# An antibody against the strand edge of a SirA family protein

How can an antibody grip a surface that mixes acidic side chains, exposed backbone and hydrophobic patches? Polar groups stripped of water need new partners, while nonpolar groups need a close fit. A SirA family protein from Alphaproteobacteria poses this problem at a site made mostly of strands.

Target sequence: MAPDEEQFLDATSLKCPLPVLKAKKTLKMMQEGKTLRVISTDPGSVRDFTHFCETTGNKLIEAVEGDGIFTFRICKGVGV

Starting antibody Fv: VH: QVQLQQPGAELVKPGTSMKLSCKASGYDFTNYPRHWVKQRPGQGLEWIGMIIFIVGKAKYNENFKSKATLTVDKSSSTAYMQFSSLTSEDSAVYYCVRLVGPLLHSPKYKYYWGQGTTLTVSS VL: DIVLTQSPASLAVSLGQRATISCRASESVYFGGYDRLHWYQQKPGQPPKLLIFRASTLLSGIPVRFSGSGSRTDFTLTINPVEADDVATYYCHQARPFTSTFGSGTKLEIK

Predicted structure:
């Protein structure tokens, strides 16, 4: 059923701070409790997404890496 | 747990094209790349390319760009490698691979290799 | 593309002794805080098995007699002491975003 599909952002061509800025823009349009997947190849995005989620109340529910390809799953926070 | 399922063997004629499949079962992380690796009998490992499952974005070893096309089917959690115009040089074992290293505080996967498909191109 | 040059191509070692396998990269494999050079063991009829991740990290379940060292372009896999179960071919492997290369392999045998 399509209503539970995650939103997706391909940030693999972007450098810090663009991945977080684009993710922030996408999350702004999302309903709370929905998730966004972000794929990045900029190592700086690890710290950026960690900090972004800690300071904005969005929840970083998954962060993994495979051979320099970073994947983040972010849940839109309540009242954010 | 994650498994990568490949057919054990395929026998085909030269000059044809065909698709090798790599089906993920168990739990599937749609954003992890699927790599393809060739190994001829008694030879080393050759990286063919990779595809990012959720985007369908593929990158190739230059030596394989004219030989192989990588695709995915999201509905079946299956990655495919399609050959153009097979020759006896394509006879090999073909592995699909998912390489995942630890990051942050929650490393969930290490690596998964399929058991390989032995492709024989008979002439 | 990054070329990985392994040496030696084959190696015969007495049980209980040290085996040393070298891998040299044509350019640095350092990316995002890590040297992205991995070591695999492959026995006949089996897919490769990952031993060492990111130059020196030993995977869970791999005996401590396997170790990896080196950085940037020069890497070493050490097996000490060598046991009969270690007869296999060993590959180094680099993987960075959108690229991957394997070394040509080193066949380890027991004298």
């Amino acid at each position: 059923m399509a209503p539970d599909e995650e939103q997706f952002l391909d940030a693999t061509s972007l450098k810090c701070p663009l991945p977080v800025l684009k993710a922030k823009k996408t999350l702004k349009m999302m309903q709370e409790g929905k998730t966004l997947r972000v794929i990045s190849t900029d190592p700086g995005s690890v710290r950026d997404f960690t900090h972004f989620c800690e300071t904005t109340g969005n929840k970083l529910i998954e962060a993994v890496e495979g051979d320099g390809i970073f994947t983040f799953r972010i849940c839109k926070g309540v009242g954010v | 747990q994650v498994q990568l399922q490949q057919p054990g063997a395929e026998l085909v004629k030269p000059g044809t094209s065909m698709k090798l499949s790599c089906k993920a079962s168990g739990y599937d992380f749609t954003n992890y790349p699927r790599h393809w690796v060739k190994q001829r009998p008694g030879q080393g490992l050759e990286w063919i390319g990779m595809i990012i499952f959720i985007v369908g974005k593929a990158k190739y070893n230059e030596n394989f760009k004219s030989k192989a096309t990588l695709t995915v089917d999201k509905s079946s959690s299956t990655a495919y490698m399609q050959f153009s115009s097979l020759t006896s040089e394509d006879s090999a074992v073909y592995y699909c691979v998912r390489l995942v290293g630890p990051l942050l505080h929650s490393p969930k996967y290490k690596y998964y290799w399929g058991q390989g498909t032995t492709l024989t191109v008979s002439s | 593309d990054i070329v990985l040059t392994q040496s030696p191509a084959s190696l015969a070692v007495s049980l209980g002794q040290r085996a040393t396998i070298s891998c040299r990269a044509s350019e640095s494999v350092y990316f995002g805080g890590y040297d992205r050079l991995h070591w695999y063991q492959q026995k006949p009829g089996q897919p490769p098995k990952l031993l060492i991740f990111r130059a020196s990290t030993l995977l869970s379940g791999i005996p401590v007699r396997f170790s990896g060292s080196g950085s940037r372009t020069d890497f070493t896999l050490t097996i000490n002491p060598v046991e009969a179960d270690d007869v296999a071919t060993y590959y180094c492997h680099q993987a960075r975003p959108f690229t991957s290369t394997f070394g040509s392999g080193t066949k380890l045998e027991i004298k």

None of these binders has been made or tested, so all structures and outcomes are computed. H: and L: mark the antibody's heavy and light chains, and unprefixed residues belong to the target. Numbering is sequential along each chain. Each trial modifies the running best, and its substitutions carry forward only where stated.

## H:L103T/L:G32D

Problem. H:L103, in CDR-H3, rests against V46, A63, V64, E65 and F70. L:G32, in CDR-L1, grazes P43. Is the binder predicted to attach better after these substitutions?

Solution. No, less well. H:T103 keeps only V64, while L:D32 leans on P43. The smaller, polar threonine probably sacrifices hydrophobic packing, though the aspartate may contribute.

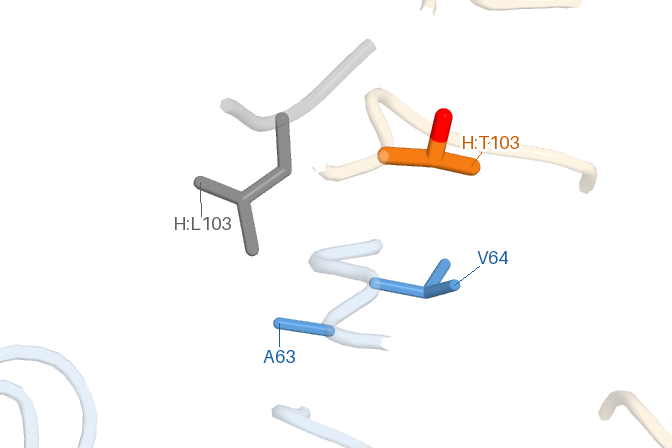
H:L103T beside A63 and V64, with the old binder overlaid on the new pose, the old side chain gray, the new orange and target residues blue. Only one of the repeated predictions is pictured each time, with dashes for its possible hydrogen bonds; some don't hold up in repeat predictions, and the text doesn't count them.

## H:G101V/H:P102T

Problem. In CDR-H3, H:G101 hydrogen-bonds to E65, backbone to backbone, and H:P102 brushes E65. Would these substitutions make predicted binding worse or better?

Solution. Better, and both carry forward. The E65 bond persists, H:L103 gains a backbone hydrogen bond with A63, and H:V100 meets E65. Valine and threonine favor extended backbones, so together they may help the loop pair with the target strand.

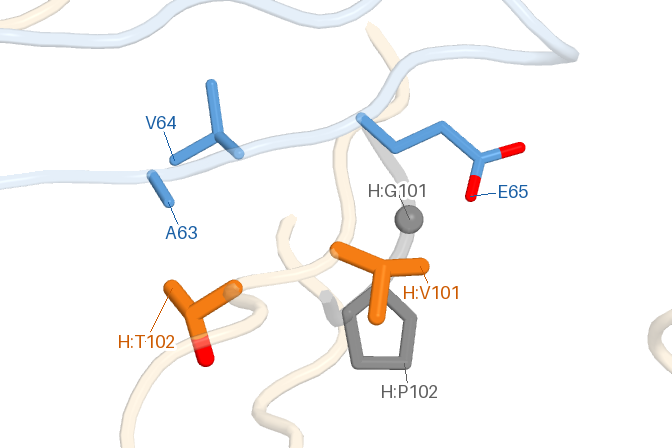
H:G101V/H:P102T alongside A63, V64 and E65.

## H:Y32V/L:G32Q

Problem. H:Y32, in CDR-H1, hydrogen-bonds to E62 and lies against V64, while L:G32 skims P43. How does this variant stack up against the running best?

Solution. Far behind in predicted binding. H:V32 loses the E62 bond, L:Q32 bonds to the T41 backbone and presses on P43, and H:L103 leaves V46. Accommodating glutamine might shift the interface, but neither substitution is tested alone.

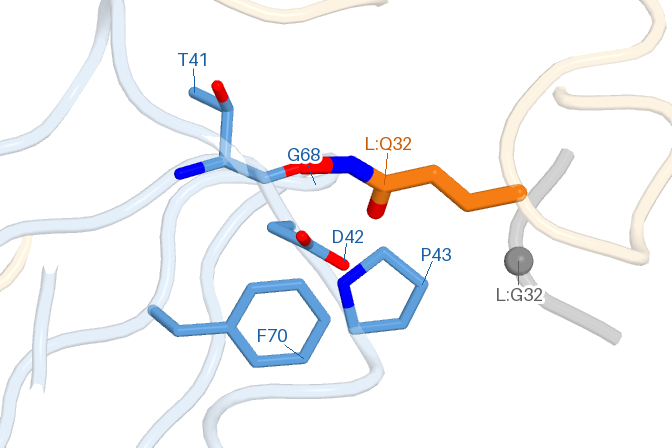
L:G32Q near T41, D42 and P43.

## L:R54H/L:A95Y

Problem. L:R54, in CDR-L2, forms a salt bridge with E65, and L:A95, in CDR-L3, sits against D67. Is attachment expected to improve?

Solution. No, it is predicted to be far weaker. L:H54 scarcely reaches E65, while L:Y95 still contacts D67. Histidine is shorter and mostly neutral, making the lost bridge a likely cause, although tyrosine's bulk could also matter.

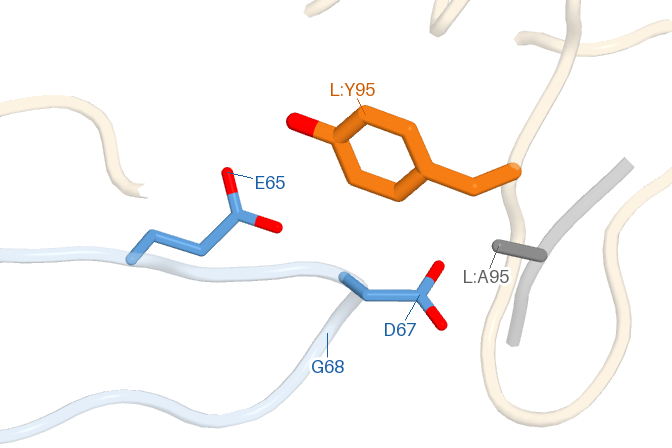
L:A95Y near E65, D67 and G68.

## H:V100N/H:V101L

Problem. H:V100 rests on E65, and H:V101 bonds to its backbone. Would modelled binding get worse or better?

Solution. Worse. The backbone bond survives, but H:N100 only brushes E65 and G66. Replacing both branched valines may loosen packing and weaken the loop's strand preference.

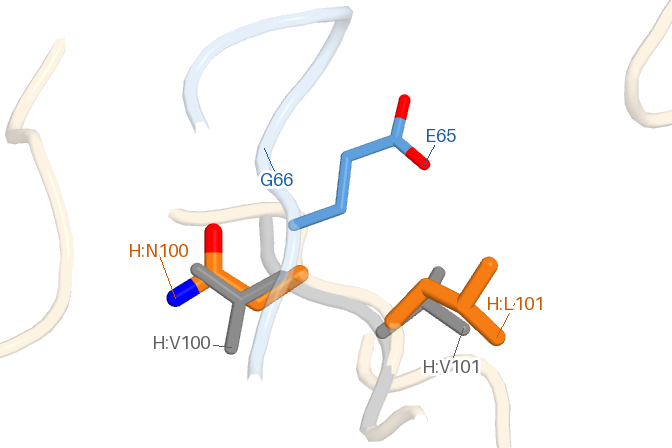
H:V100N/H:V101L beside E65 and G66.

## H:T30L/H:L99N

Problem. H:T30, in CDR-H1, has no lasting target contact, and H:L99, in CDR-H3, grazes E65, G66 and D67. How does the variant compare with the running best?

Solution. Ahead in predicted binding, so both substitutions stay. Neither new residue makes a firm contact, and the hydrogen bond from L:H38 to D67 disappears. The contacts do not explain the gain.

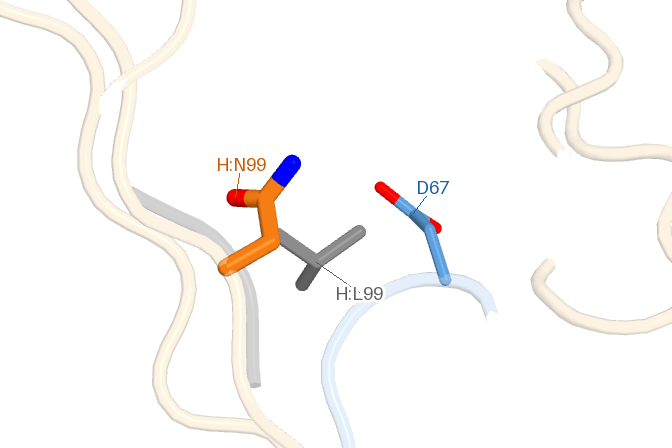
H:L99N near D67.

## H:T102S/L:R36I

Problem. H:T102 lightly touches A63 and V64, and L:R36, in CDR-L1, forms a salt bridge with E65. Does the modelled binder attach better afterward?

Solution. No, far less well. H:S102 keeps the light contacts, but L:I36 loses hold of the target. Removing a positive partner from E65 probably accounts for much of the drop.

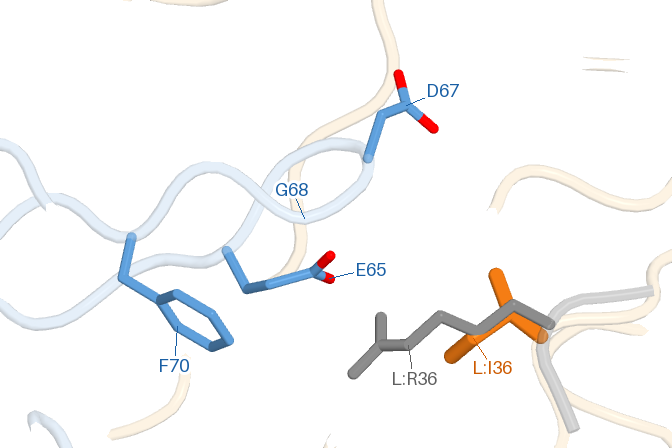
L:R36I near E65, D67, G68 and F70.

## H:I52N/H:L104V

Problem. H:I52, in CDR-H2, skims T12 and I39, while H:L104, in CDR-H3, covers L60, E62 and A63. Would predicted binding be worse or better?

Solution. Worse. H:V104 retains only A63, H:N52 grazes I39, and H:V55 leaves F8. Valine's shorter reach and asparagine's polarity may each erode hydrophobic packing.

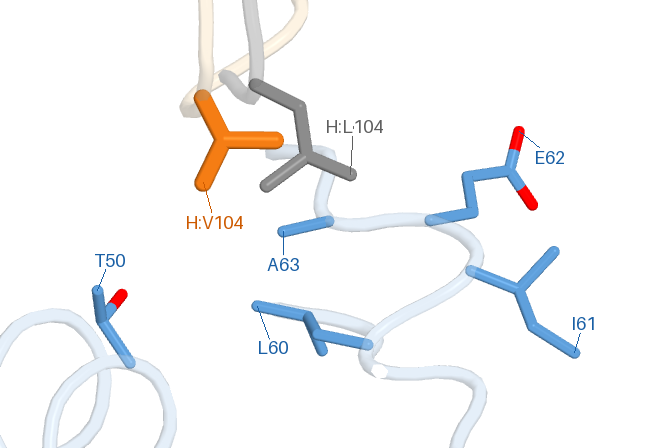
H:L104V beside L60, E62 and A63.

## H:V101I/H:T102S

Problem. H:V101 bonds to the E65 backbone, and H:T102 brushes A63 and V64. Where does this variant stand against the running best?

Solution. Behind it in predicted binding. The contacts are unchanged and offer no explanation. Serine's weaker strand preference is one possibility.

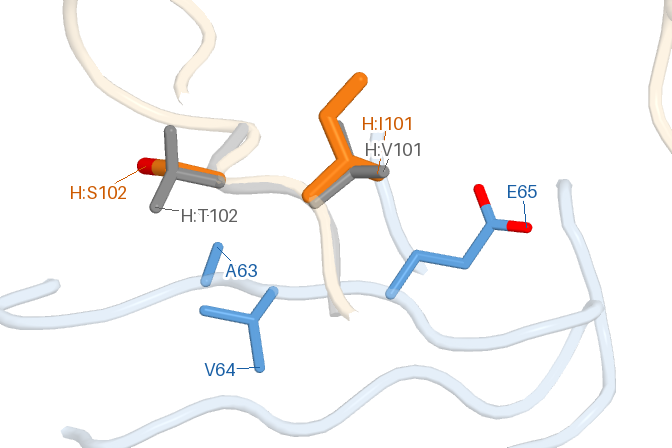
H:V101I/H:T102S alongside A63, V64 and E65.

## H:I54L/L:R36V

Problem. H:I54, in CDR-H2, lies against F8, and L:R36 pairs with the charge of E65. Is the binder predicted to attach better?

Solution. No, less well. H:L54 adds contact with R37 and I39, but L:V36 cannot bridge to E65. The extra packing apparently fails to compensate for the missing charge.

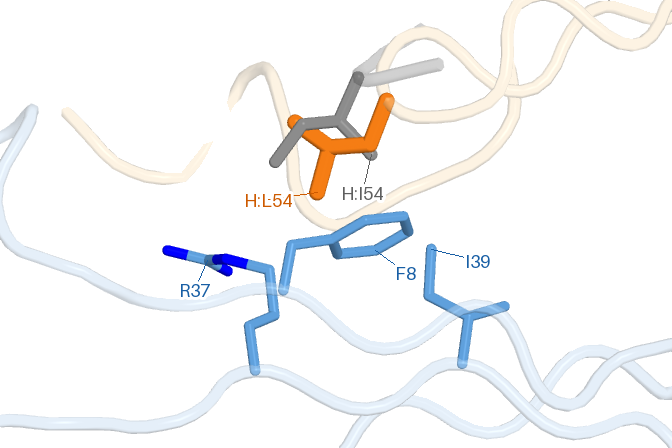
H:I54L near F8, R37 and I39.

## H:Y32V/H:Y111A

Problem. H:Y32 bonds to E62 and touches V64, while H:Y111, in CDR-H3, makes no stable target contact. Would computed binding worsen or improve?

Solution. Neither. H:V32 settles on G66, H:N31 meets V64, and H:D28 forms a salt bridge with R37 while nearing the like-charged E62. These changes may roughly offset the lost tyrosine contacts.

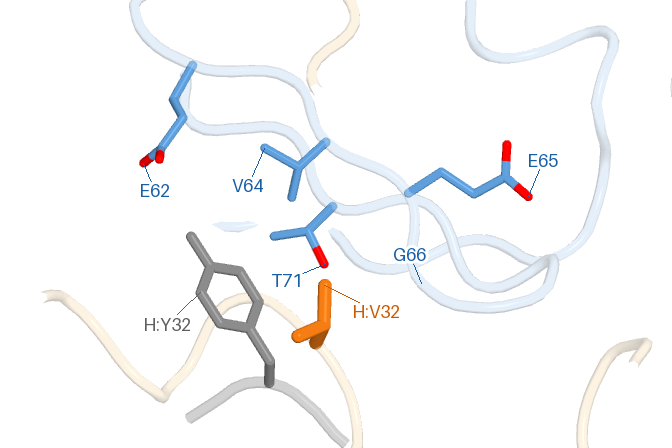
H:Y32V among E62, V64 and G66.

## H:F29M/L:P97Y

Problem. H:F29, in CDR-H1, has no persistent target contact, and L:P97, in CDR-L3, nestles against T41 and G68. How does the variant stack up?

Solution. Behind the running best in modelled binding. L:Y97 merely grazes D67, and H:M29 gains no contact. Compact proline probably fits these target loops better, though methionine could also disturb CDR-H1.

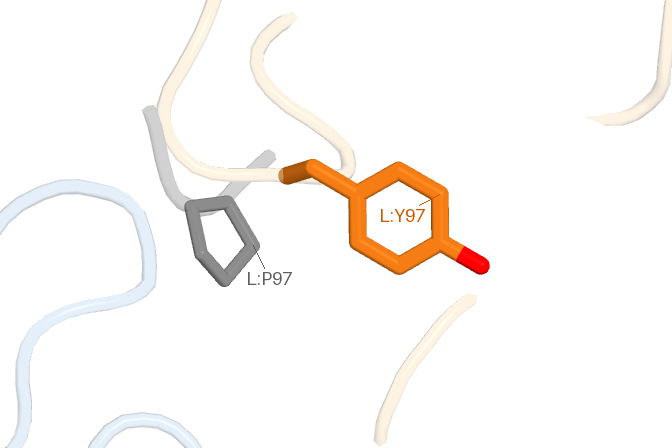
L:P97Y, with the old binder overlaid on the new pose and no target residue close enough to draw.

## H:L30E/L:F31S

Problem. H:L30 lacks a steady target partner, and L:F31, in CDR-L1, rests on P43. Is attachment expected to improve?

Solution. No, it stays about as before. H:E30 brushes M1 and L:S31 only skims P43. Either the aromatic contact matters little or gains elsewhere, including H:L103 against F70, make up for it.

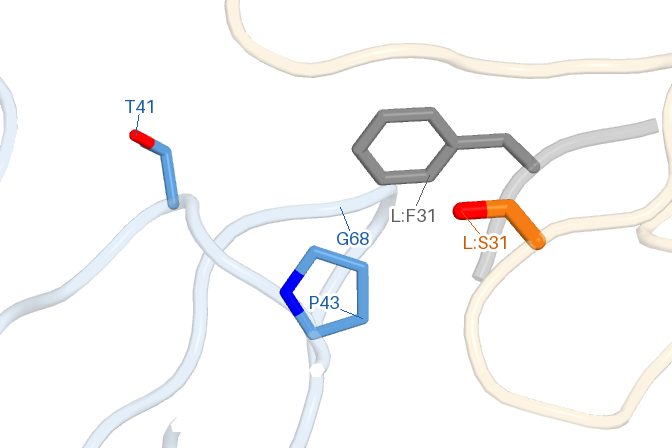
L:F31S near T41, P43 and G68.

## H:Y32V/H:V55T

Problem. H:Y32 engages E62 and V64, and H:V55, in CDR-H2, touches F8. Would these substitutions make predicted binding worse or better?

Solution. Better, and both carry forward. H:T55 keeps F8, while H:V32 again meets G66, H:N31 meets V64 and H:D28 bridges to R37. The same rearrangement comes out level alongside H:Y111A, so the accompanying substitution seems to matter. Threonine may help, or losing H:Y111 may cancel a benefit.

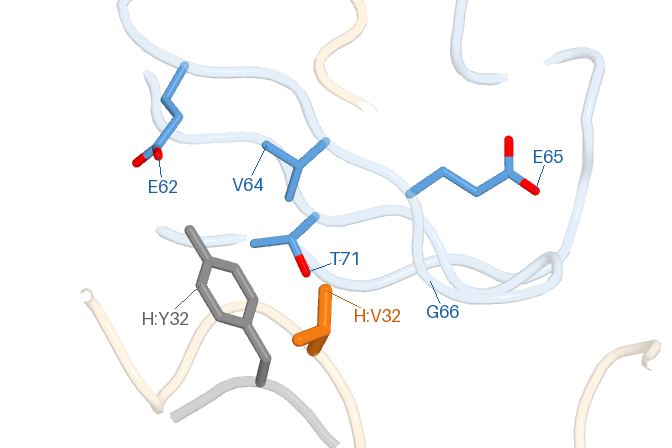
H:Y32V near E62, V64, G66 and T71.

## H:R34M/L:A95S

Problem. H:R34, in CDR-H1, makes no lasting target contact, and L:A95 abuts D67. How does this variant compare with the running best?

Solution. Roughly level in predicted binding. L:S95 and H:H35 hydrogen-bond to D67, but H:D28 loses its bridge and H:L103 leaves V46. Gains and losses plausibly cancel.

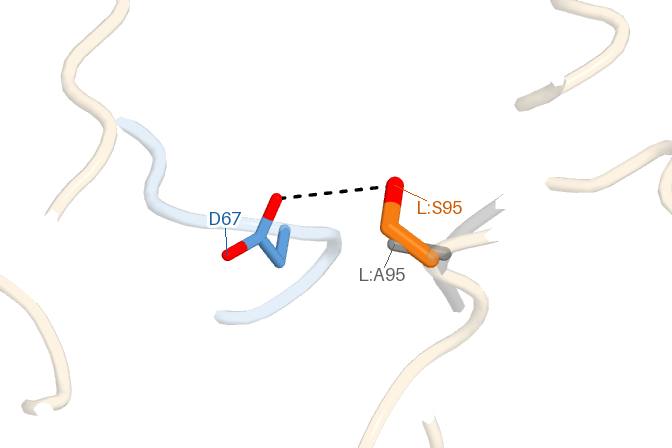
L:A95S beside D67.

## L:A95S/L:F98Q

Problem. In CDR-L3, L:A95 touches D67, and L:F98 lies against T41 and I69. Does the modelled binder attach better afterward?

Solution. No, about as before. L:Q98 keeps I69, L:S95 only grazes D67, and H:H35 bonds to D67. The aromatic ring appears replaceable in this combination.

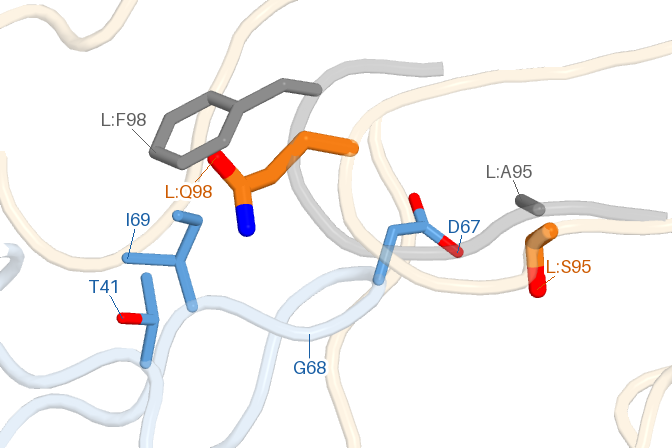
L:A95S/L:F98Q near T41, D67 and I69.

## H:T30L/H:Y32V/H:V55T/H:L99N/H:G101V/H:P102T

The overall best design carries these substitutions and is predicted to bind far better than the start, with a confidently modelled interface.

Final design: VH: QVQLQQPGAELVKPGTSMKLSCKASGYDFLNVPRHWVKQRPGQGLEWIGMIIFITGKAKYNENFKSKATLTVDKSSSTAYMQFSSLTSEDSAVYYCVRNVVTLLHSPKYKYYWGQGTTLTVSS VL: DIVLTQSPASLAVSLGQRATISCRASESVYFGGYDRLHWYQQKPGQPPKLLIFRASTLLSGIPVRFSGSGSRTDFTLTINPVEADDVATYYCHQARPFTSTFGSGTKLEIK

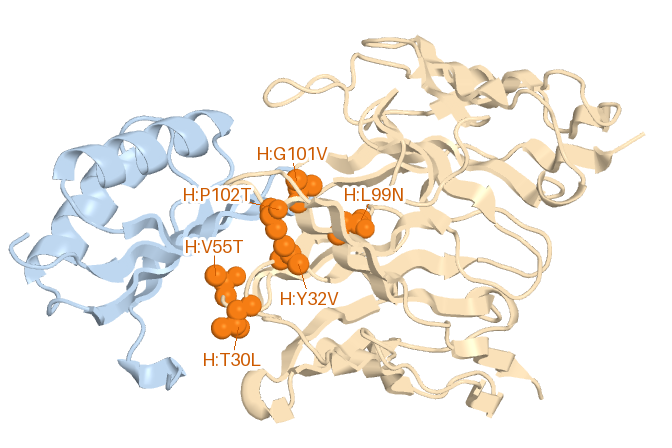
The whole final complex, with the target pale blue, the binder pale orange and side chains that differ from the start as orange spheres.

What does this target want? The predictions favor a CDR-H3 that pairs with the backbone of A63 and E65, probably helped by beta-branched residues at H:V100, H:V101 and H:T102. They favor leucine's reach at H:L103, toward V46 and F70, and at H:L104, toward L60. Long, positive side chains at L:R36 and L:R54 suit E65, and compact L:P97 suits T41 and G68.

Around this core, H:N31 bonds to R37, H:K57 pairs with D10, and H:I54 and H:T55 cover F8, although the first two are never varied. Valine at H:32 depends on its companions, and the rings of L:F31 and L:F98 seem dispensable.

Because the substitutions come in pairs, these assignments remain inferences. The predictions argue against removing either arginine from E65, shortening the CDR-H3 leucines at H:103 and H:104, or adding bulk at L:G32, L:A95 or L:P97.